Interviewer: The target is (d)CMP kinase from Bacteria candidate phyla.

Target sequence: MKKRILTITGFPGSGKSSTAQGVARALGYEYFSAGDLFRKMAAARGLSVEEINFAAERQEEIDREVDRLLVELGKEKSDMVVDSRIAFHWIPDSFKVFLDLDPETAAERTFAHIQKEGRMSQAGSSVREVYEKTLKRKESEIKRYRNLYGIELGDKTRFDLVVDTKANDLERVIGMVLAAYKSWLDAPEQ

Starting minibinder: DAADLVDFLADAIDFAVDSAPSLGEALDDLVFIRSVLRELVEETDDPEFRRQLRKLIRRASRDIAITIALIRRERGDDDDDDDDRRRQ

Designer: Every structure and binding effect discussed here is computed rather than measured.

Interviewer: What does Phe15His do in the binder's first helix?

Designer: It is predicted to be neutral, so the starting design remains the incumbent. Phenylalanine lies against the target's Arg85, Thr134, Arg137 and Lys138, while histidine keeps only the first two. A large hydrophobic ring seems dispensable in this charged patch.

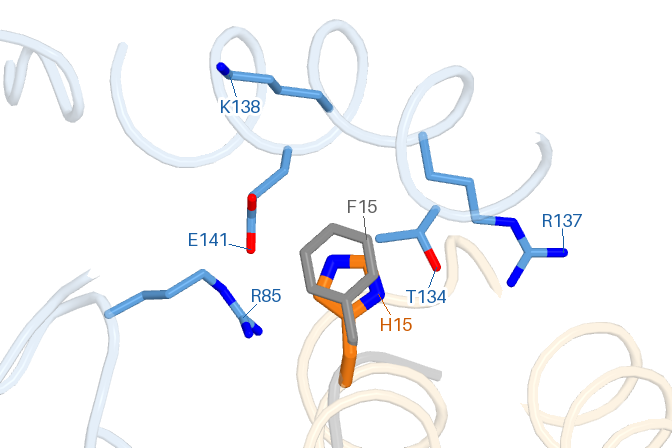
Phe15His near target Arg85, Thr134, Arg137 and Lys138, with the old side chain gray, the new one orange and target residues blue. The close-ups each come from a single predicted structure, whose polar contacts are dashed; the text follows the consensus of the predictions, so the two can differ.

Interviewer: How about Glu25Tyr and Glu39Arg in the second helix, with Asp63Trp in the third?

Designer: Predicted affinity falls, and the variant is dropped. Arginine at 39 preserves the contacts with target Ala123 and Ser126. The other replacements remove salt bridges, from binder Glu25 to target Arg137 and from binder Asp63 to target Arg39, and the new rings hardly reach the target. Losing those charge pairs is a plausible cause.

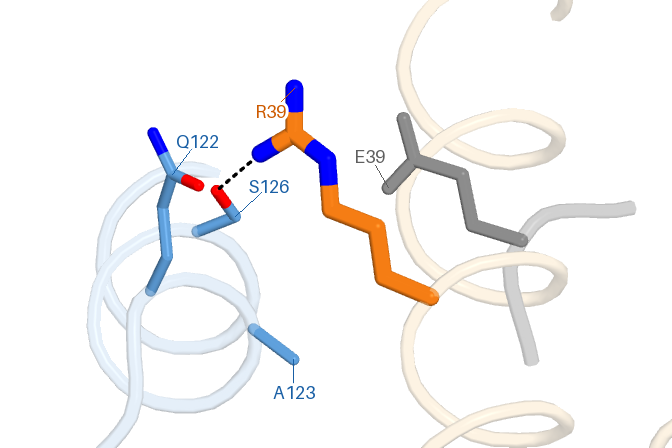
Glu39Arg beside target Gln122, Ala123 and Ser126.

Interviewer: And Ala20Pro, in the loop after the first helix?

Designer: That is predicted to be beneficial, and it becomes the incumbent. Alanine only grazes the target, whereas the backbone at Pro20 hydrogen-bonds to target Gln59. Binder Asp18 also gains a hydrogen bond to the backbone of target Arg85, and binder Ser19 settles against target Tyr145. Proline restricts backbone motion, so it may hold the loop in a useful shape.

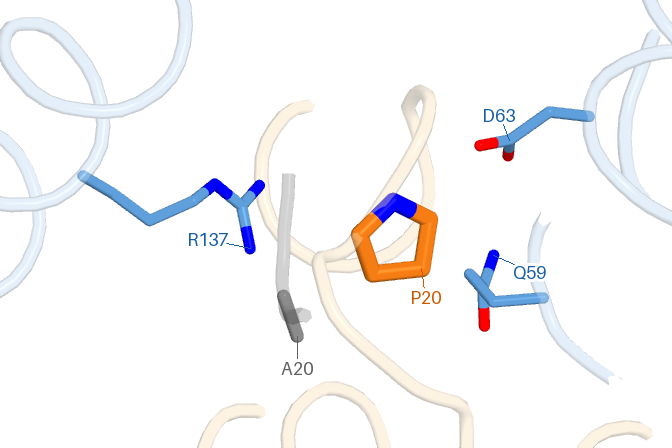
Ala20Pro with target Gln59, Asp63 and Arg137.

Interviewer: What happens with Asp18Glu in that loop and Phe32Leu in the second helix?

Designer: Predicted affinity rises, and both are carried forward. Glutamate retains aspartate's contacts with target Ala34 and Arg85, and adds a hydrogen bond to Ser84 and a salt bridge to Arg85, presumably through its longer reach. Leucine covers target Glu129 and Val130 as phenylalanine does, while binder Asp29 gains a salt bridge to target Lys133. The two replacements share the credit.

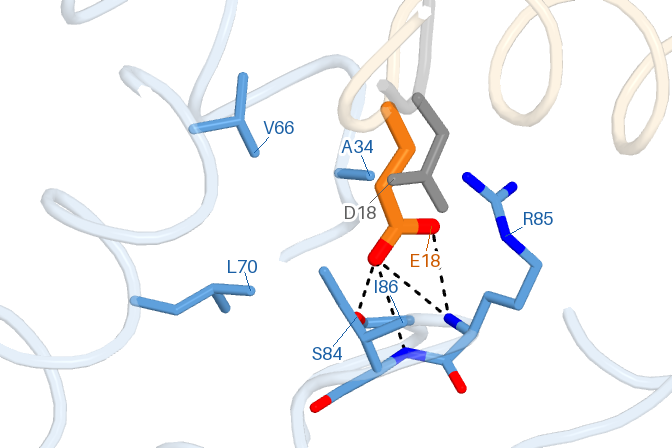
Asp18Glu among target Ala34, Ser84, Arg85 and Ile86.

Interviewer: Take Asp1Val at the binder's N-terminus and Ala12Leu in the first helix.

Designer: The pair is inferior by the score and is set aside. Both old residues scarcely meet the target; valine now rests on its His113, and leucine on its Pro12 and Thr134. However, binder Asp4, Leu5 and Phe8 lose their packing against target Arg109, Val127 and Val130, respectively. The added bulk may nudge the helix out of place.

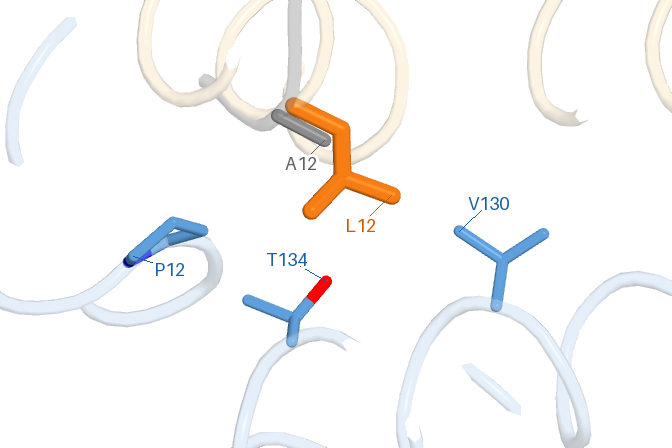
Ala12Leu facing target Pro12, Val130 and Thr134.

Interviewer: What about Phe15Asp, with Leu23Phe and Val36Ala in the second helix?

Designer: This variant is superior by the score and takes over as the incumbent. Aspartate gives up the ring's packing on target Thr134, Arg137 and Lys138, but forms a salt bridge and a backbone hydrogen bond with Arg85. An acid suits those basic surroundings. Binder Phe23 packs against target Ile62, which leucine only brushes. Binder Ala36 keeps target Ser126 and Val127 but loses Val130. Any of the three could contribute.

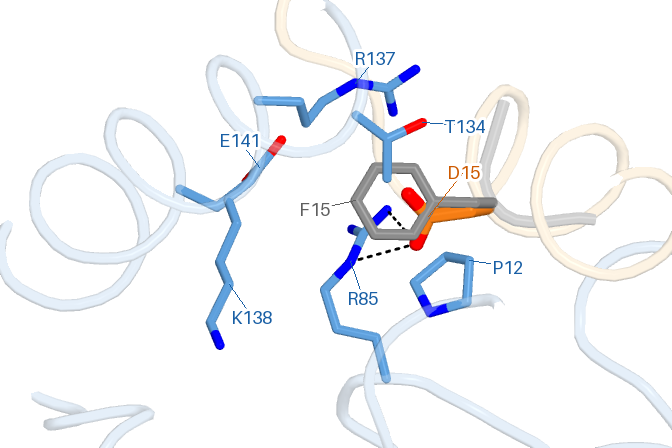
Phe15Asp with target Pro12, Arg85, Thr134, Arg137 and Lys138.

Interviewer: Suppose the loop takes Ser19Phe, and the third helix Arg59Lys and Arg62Glu.

Designer: Predicted affinity is about level, so the incumbent stays. Phenylalanine trades serine's hydrogen bond to target Asp67 for packing that includes Tyr145, Leu148 and Tyr149. Lysine largely withdraws from target Arg39, easing a like-charge encounter, and glutamate still lies against that arginine. Binder Asp11 and Asp15 each lose a hydrogen bond, so gains and losses may cancel.

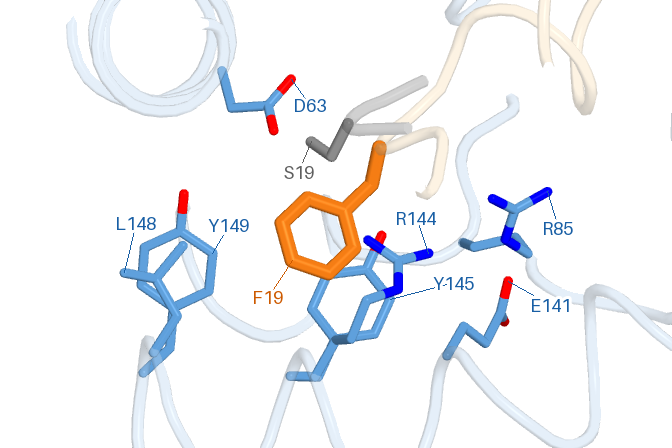
Ser19Phe beside target Arg144, Tyr145, Leu148 and Tyr149.

Interviewer: How do Ser19Glu, Leu32Lys and the third-helix replacement Ala65Leu fare?

Designer: Together they are predicted to be deleterious, and none is kept. Glutamate hydrogen-bonds to target Tyr145 and Tyr149, but brings negative charge close to the target's Asp63 and Asp67. Lysine abandons leucine's packing on target Glu129, Val130 and Lys133, and sits near the positive charge of Lys133. Binder Leu65 finds no lasting partner. Repulsion and lost packing probably outweigh the new bonds.

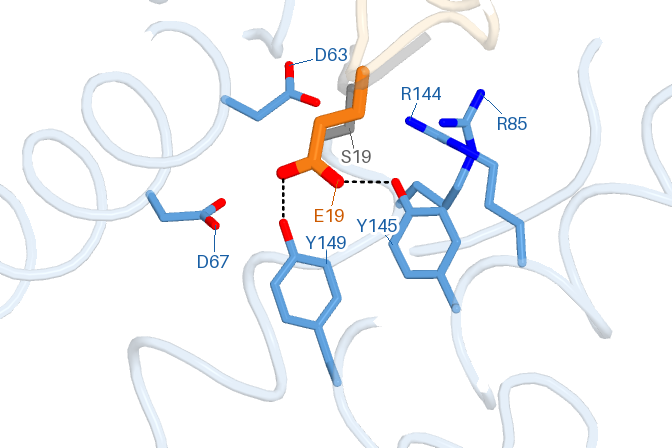
Ser19Glu among target Asp63, Asp67, Tyr145 and Tyr149.

Interviewer: What does Glu74Gly do, late in the third helix?

Designer: It is neutral by the score, leaving the incumbent in place. Glycine removes an acid from the vicinity of target Asp63 and only skims target Glu57. That apparent repulsion may cost little.

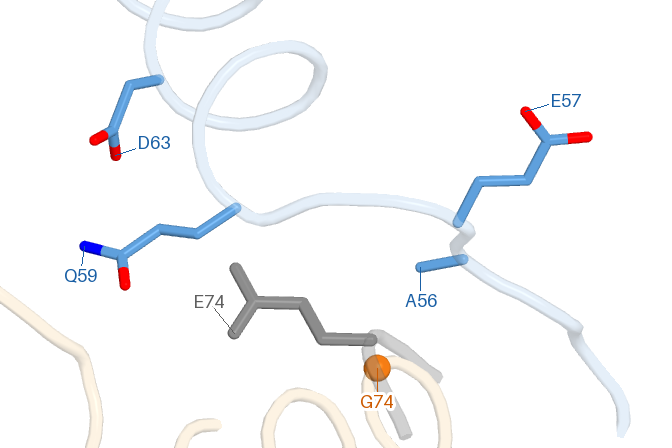
Glu74Gly near target Glu57 and Asp63.

Interviewer: And Asp7Thr and Asp14Gln in the first helix, together with Pro20Gln?

Designer: Predicted affinity falls sharply, so the incumbent stands. Threonine touches target Gly13 but loses aspartate's hydrogen bond to Ser18. Glutamine at 14 bonds to target Asp83, forfeiting a hydrogen bond to Ser33 and a salt bridge to Arg39. At 20, proline now makes little contact, and glutamine reaches target Arg137 but frees the backbone. Binder Asp15 and Glu18 both lose backbone hydrogen bonds to target Arg85, suggesting that the whole segment is disturbed.

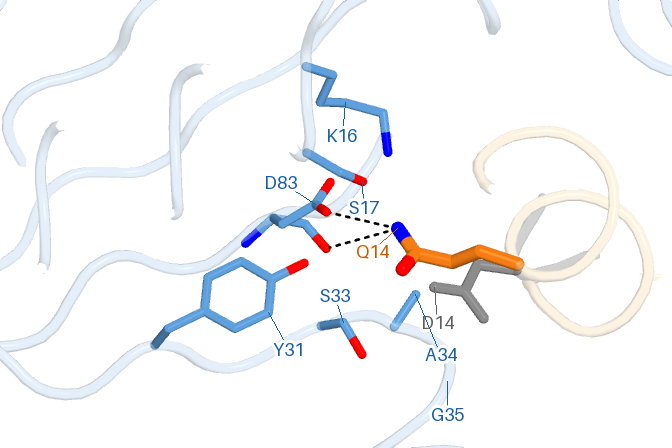
Asp14Gln with target Ser33, Gly35 and Asp83.

Interviewer: What comes of Glu18Arg with Glu74Arg?

Designer: They are predicted to be strongly deleterious and are discarded. Binder Glu18 hydrogen-bonds to target Ser84, Arg85 and Ile86; arginine loses all of that, keeping Ala34 and bonding to Tyr145 instead. Binder Arg74 leaves the like-charge encounter with target Asp63 and rests on Glu57. Since position 74 tolerates glycine, I suspect the charge reversal at 18, though it isn't tested alone.

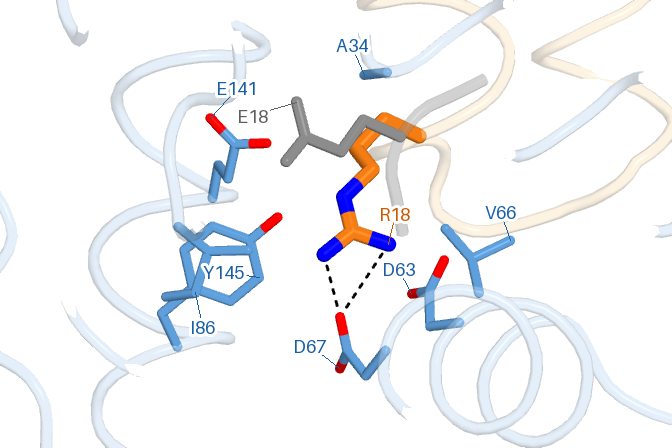
Glu18Arg near target Ala34, Ile86 and Tyr145.

Interviewer: What is the effect of Arg62Glu by itself?

Designer: Predicted affinity barely moves, and the incumbent is retained. Either side chain lies against target Arg39. Glutamate might look the better partner, but no salt bridge appears.

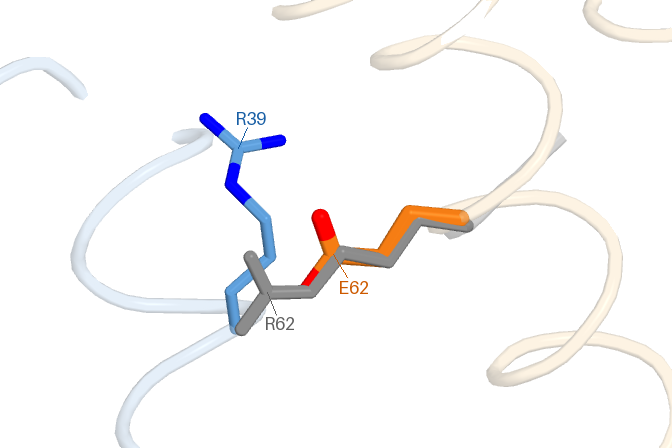
Arg62Glu beside target Arg39.

Interviewer: How about Ile33Glu in the second helix?

Designer: It is predicted to be neutral and isn't adopted. Glutamate keeps isoleucine's contact with target Val130 and adds a salt bridge to Arg137. Binder Asp29 already pairs with that arginine, so another acid may add too little to repay its loss of surrounding water.

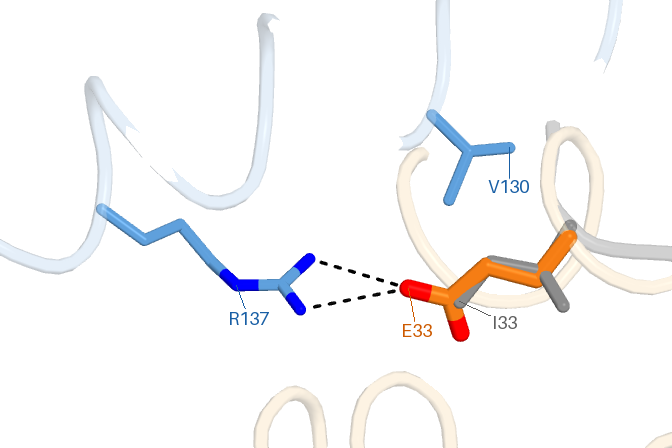
Ile33Glu with target Val130 and Arg137.

Interviewer: Consider Phe49Leu and Arg73His, both in the third helix.

Designer: By the score the variant is on a par with the incumbent, which stays. Leucine loosens phenylalanine's contact with target His113. Histidine extends arginine's packing on target Phe54 to Ala55 and Ala56, and hydrogen-bonds to the backbone of Phe54 and Ala56. The contacts don't explain why this brings no gain.

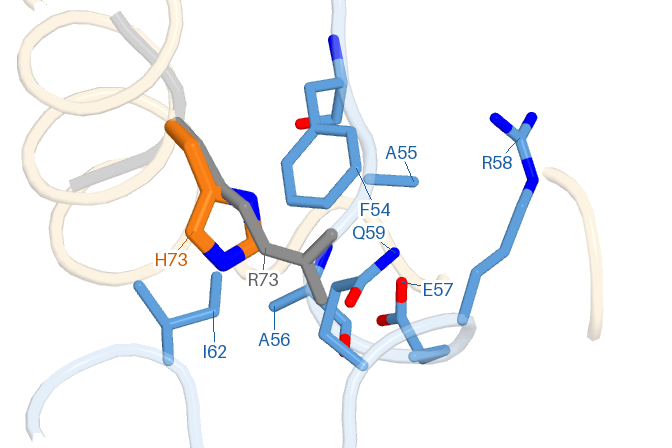
Arg73His against target Phe54, Ala55 and Ala56.

Interviewer: And Glu74Val?

Designer: Predicted affinity is essentially unchanged, so it isn't kept. Valine removes the negative charge near target Asp63 but makes only glancing contacts, including with Gln59 and Ile62. As with glycine, the position appears permissive.

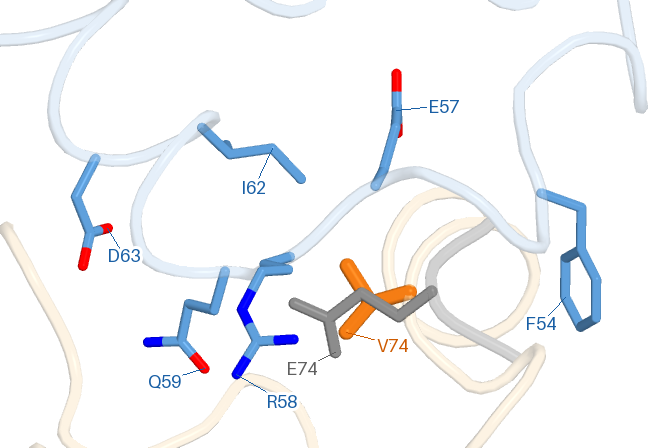
Glu74Val near target Gln59, Ile62 and Asp63.

Interviewer: What about Pro21Asp in the loop, with Phe49Leu and Ile66Leu in the third helix?

Designer: That combination is inferior by the score and is dropped. Where proline hardly makes contact, aspartate gains a hydrogen bond to target Ser140 and a salt bridge to Arg144. Leucine at 49 still meets target His113. Leucine at 66 keeps target Phe38 and Ala42 but exchanges Arg39 for Leu47, and binder Asp14 loses its salt bridge to that arginine. A looser loop or poorer fit around target Arg39 could be responsible.

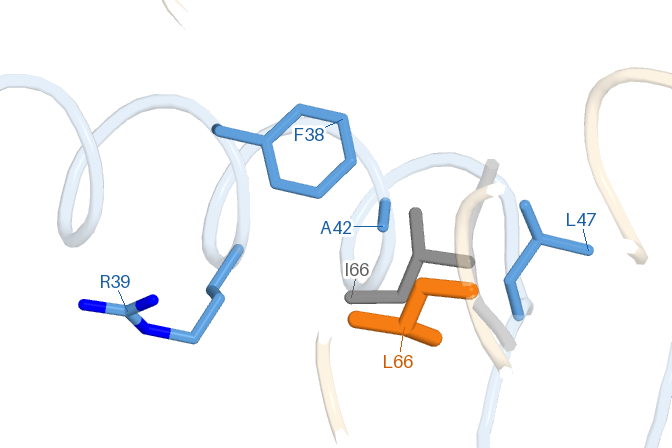
Ile66Leu among target Phe38, Arg39, Ala42 and Leu47.

Interviewer: What does Phe49Leu do alone?

Designer: It is predicted to be neutral, and the incumbent holds. Both side chains rest on target His113, so the ring seems unnecessary. This points to Pro21Asp, Ile66Leu or both as the source of the previous variant's decline.

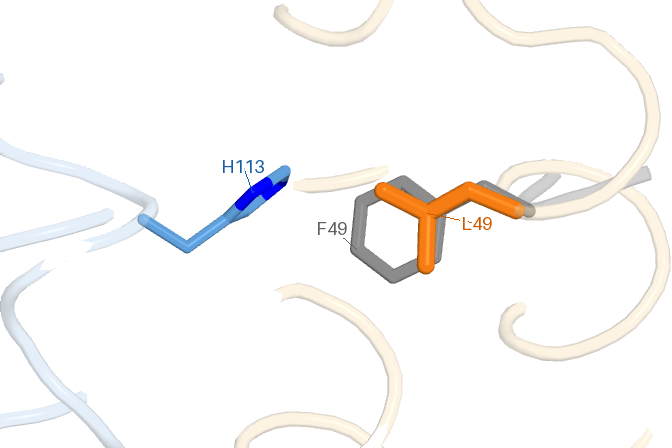
Phe49Leu beside target His113.

Interviewer: How do Glu18Tyr and Asp63Glu turn out?

Designer: Predicted affinity falls steeply, and neither is carried forward. Tyrosine packs against target Ala34, Val66 and Ile86 but loses all of glutamate's hydrogen bonds. Binder Glu63 keeps the salt bridge to target Arg39, while giving up packing on it and on Phe38. Neither replacement is isolated, but both variants that remove binder Glu18 fare far worse, suggesting that its polar network matters.

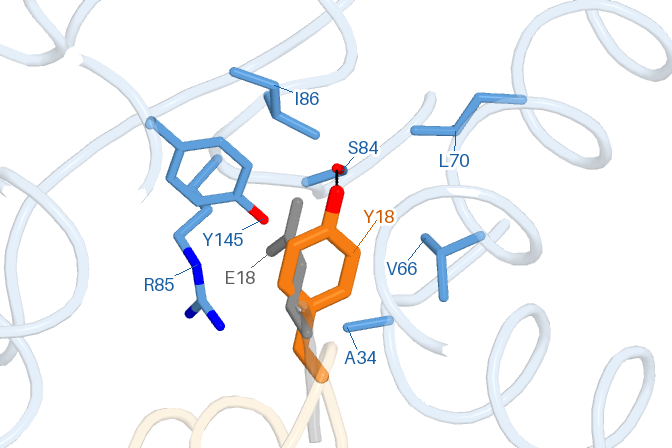
Glu18Tyr among target Ala34, Val66, Ser84, Arg85 and Ile86.

Interviewer: Which design is best overall?

Designer: The incumbent carrying Phe15Asp, Asp18Glu, Ala20Pro, Leu23Phe, Phe32Leu and Val36Ala. It is far superior to the start by the score, and its interface is predicted with confidence.

Its sequence is: DAADLVDFLADAIDDAVESPPSFGEALDDLVLIRSALRELVEETDDPEFRRQLRKLIRRASRDIAITIALIRRERGDDDDDDDDRRRQ

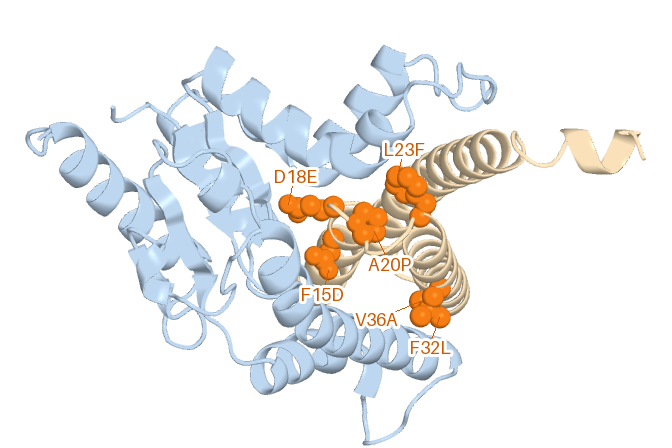
The final complex, with the target pale blue, the binder pale orange and side chains that differ from the start as orange spheres.

Interviewer: What does this target want from a binder?

Designer: The predictions favor acids facing its basic residues: binder Asp15 and Glu18 at target Arg85, binder Asp14 and Asp63 at target Arg39, and binder Asp29 at target Lys133 and Arg137. They also favor proline at binder position 20, the only replacement predicted to help on its own, perhaps by steadying the loop.

Hydrophobic side chains supply much of the packing. Binder Phe8 lies against target Pro12, Val130 and Tyr131, binder Phe23 against target Ile62, and binder Ile66 against target Phe38. Binder Leu32, Ala36 and Leu40 line the target's stretch from Ala123 to Lys133. Binder positions 49, 62 and 74 tolerate their single replacements.

The cautions come from combined replacements, so they are less certain. The predictions disfavor arginine or tyrosine at binder position 18, removing acids that pair with target arginines or the loop's prolines, extra bulk at binder positions 1 and 12, and placing like charges beside the target's Asp63, Asp67 or Lys133. New contacts often bring no predicted gain, particularly when established ones are lost in exchange.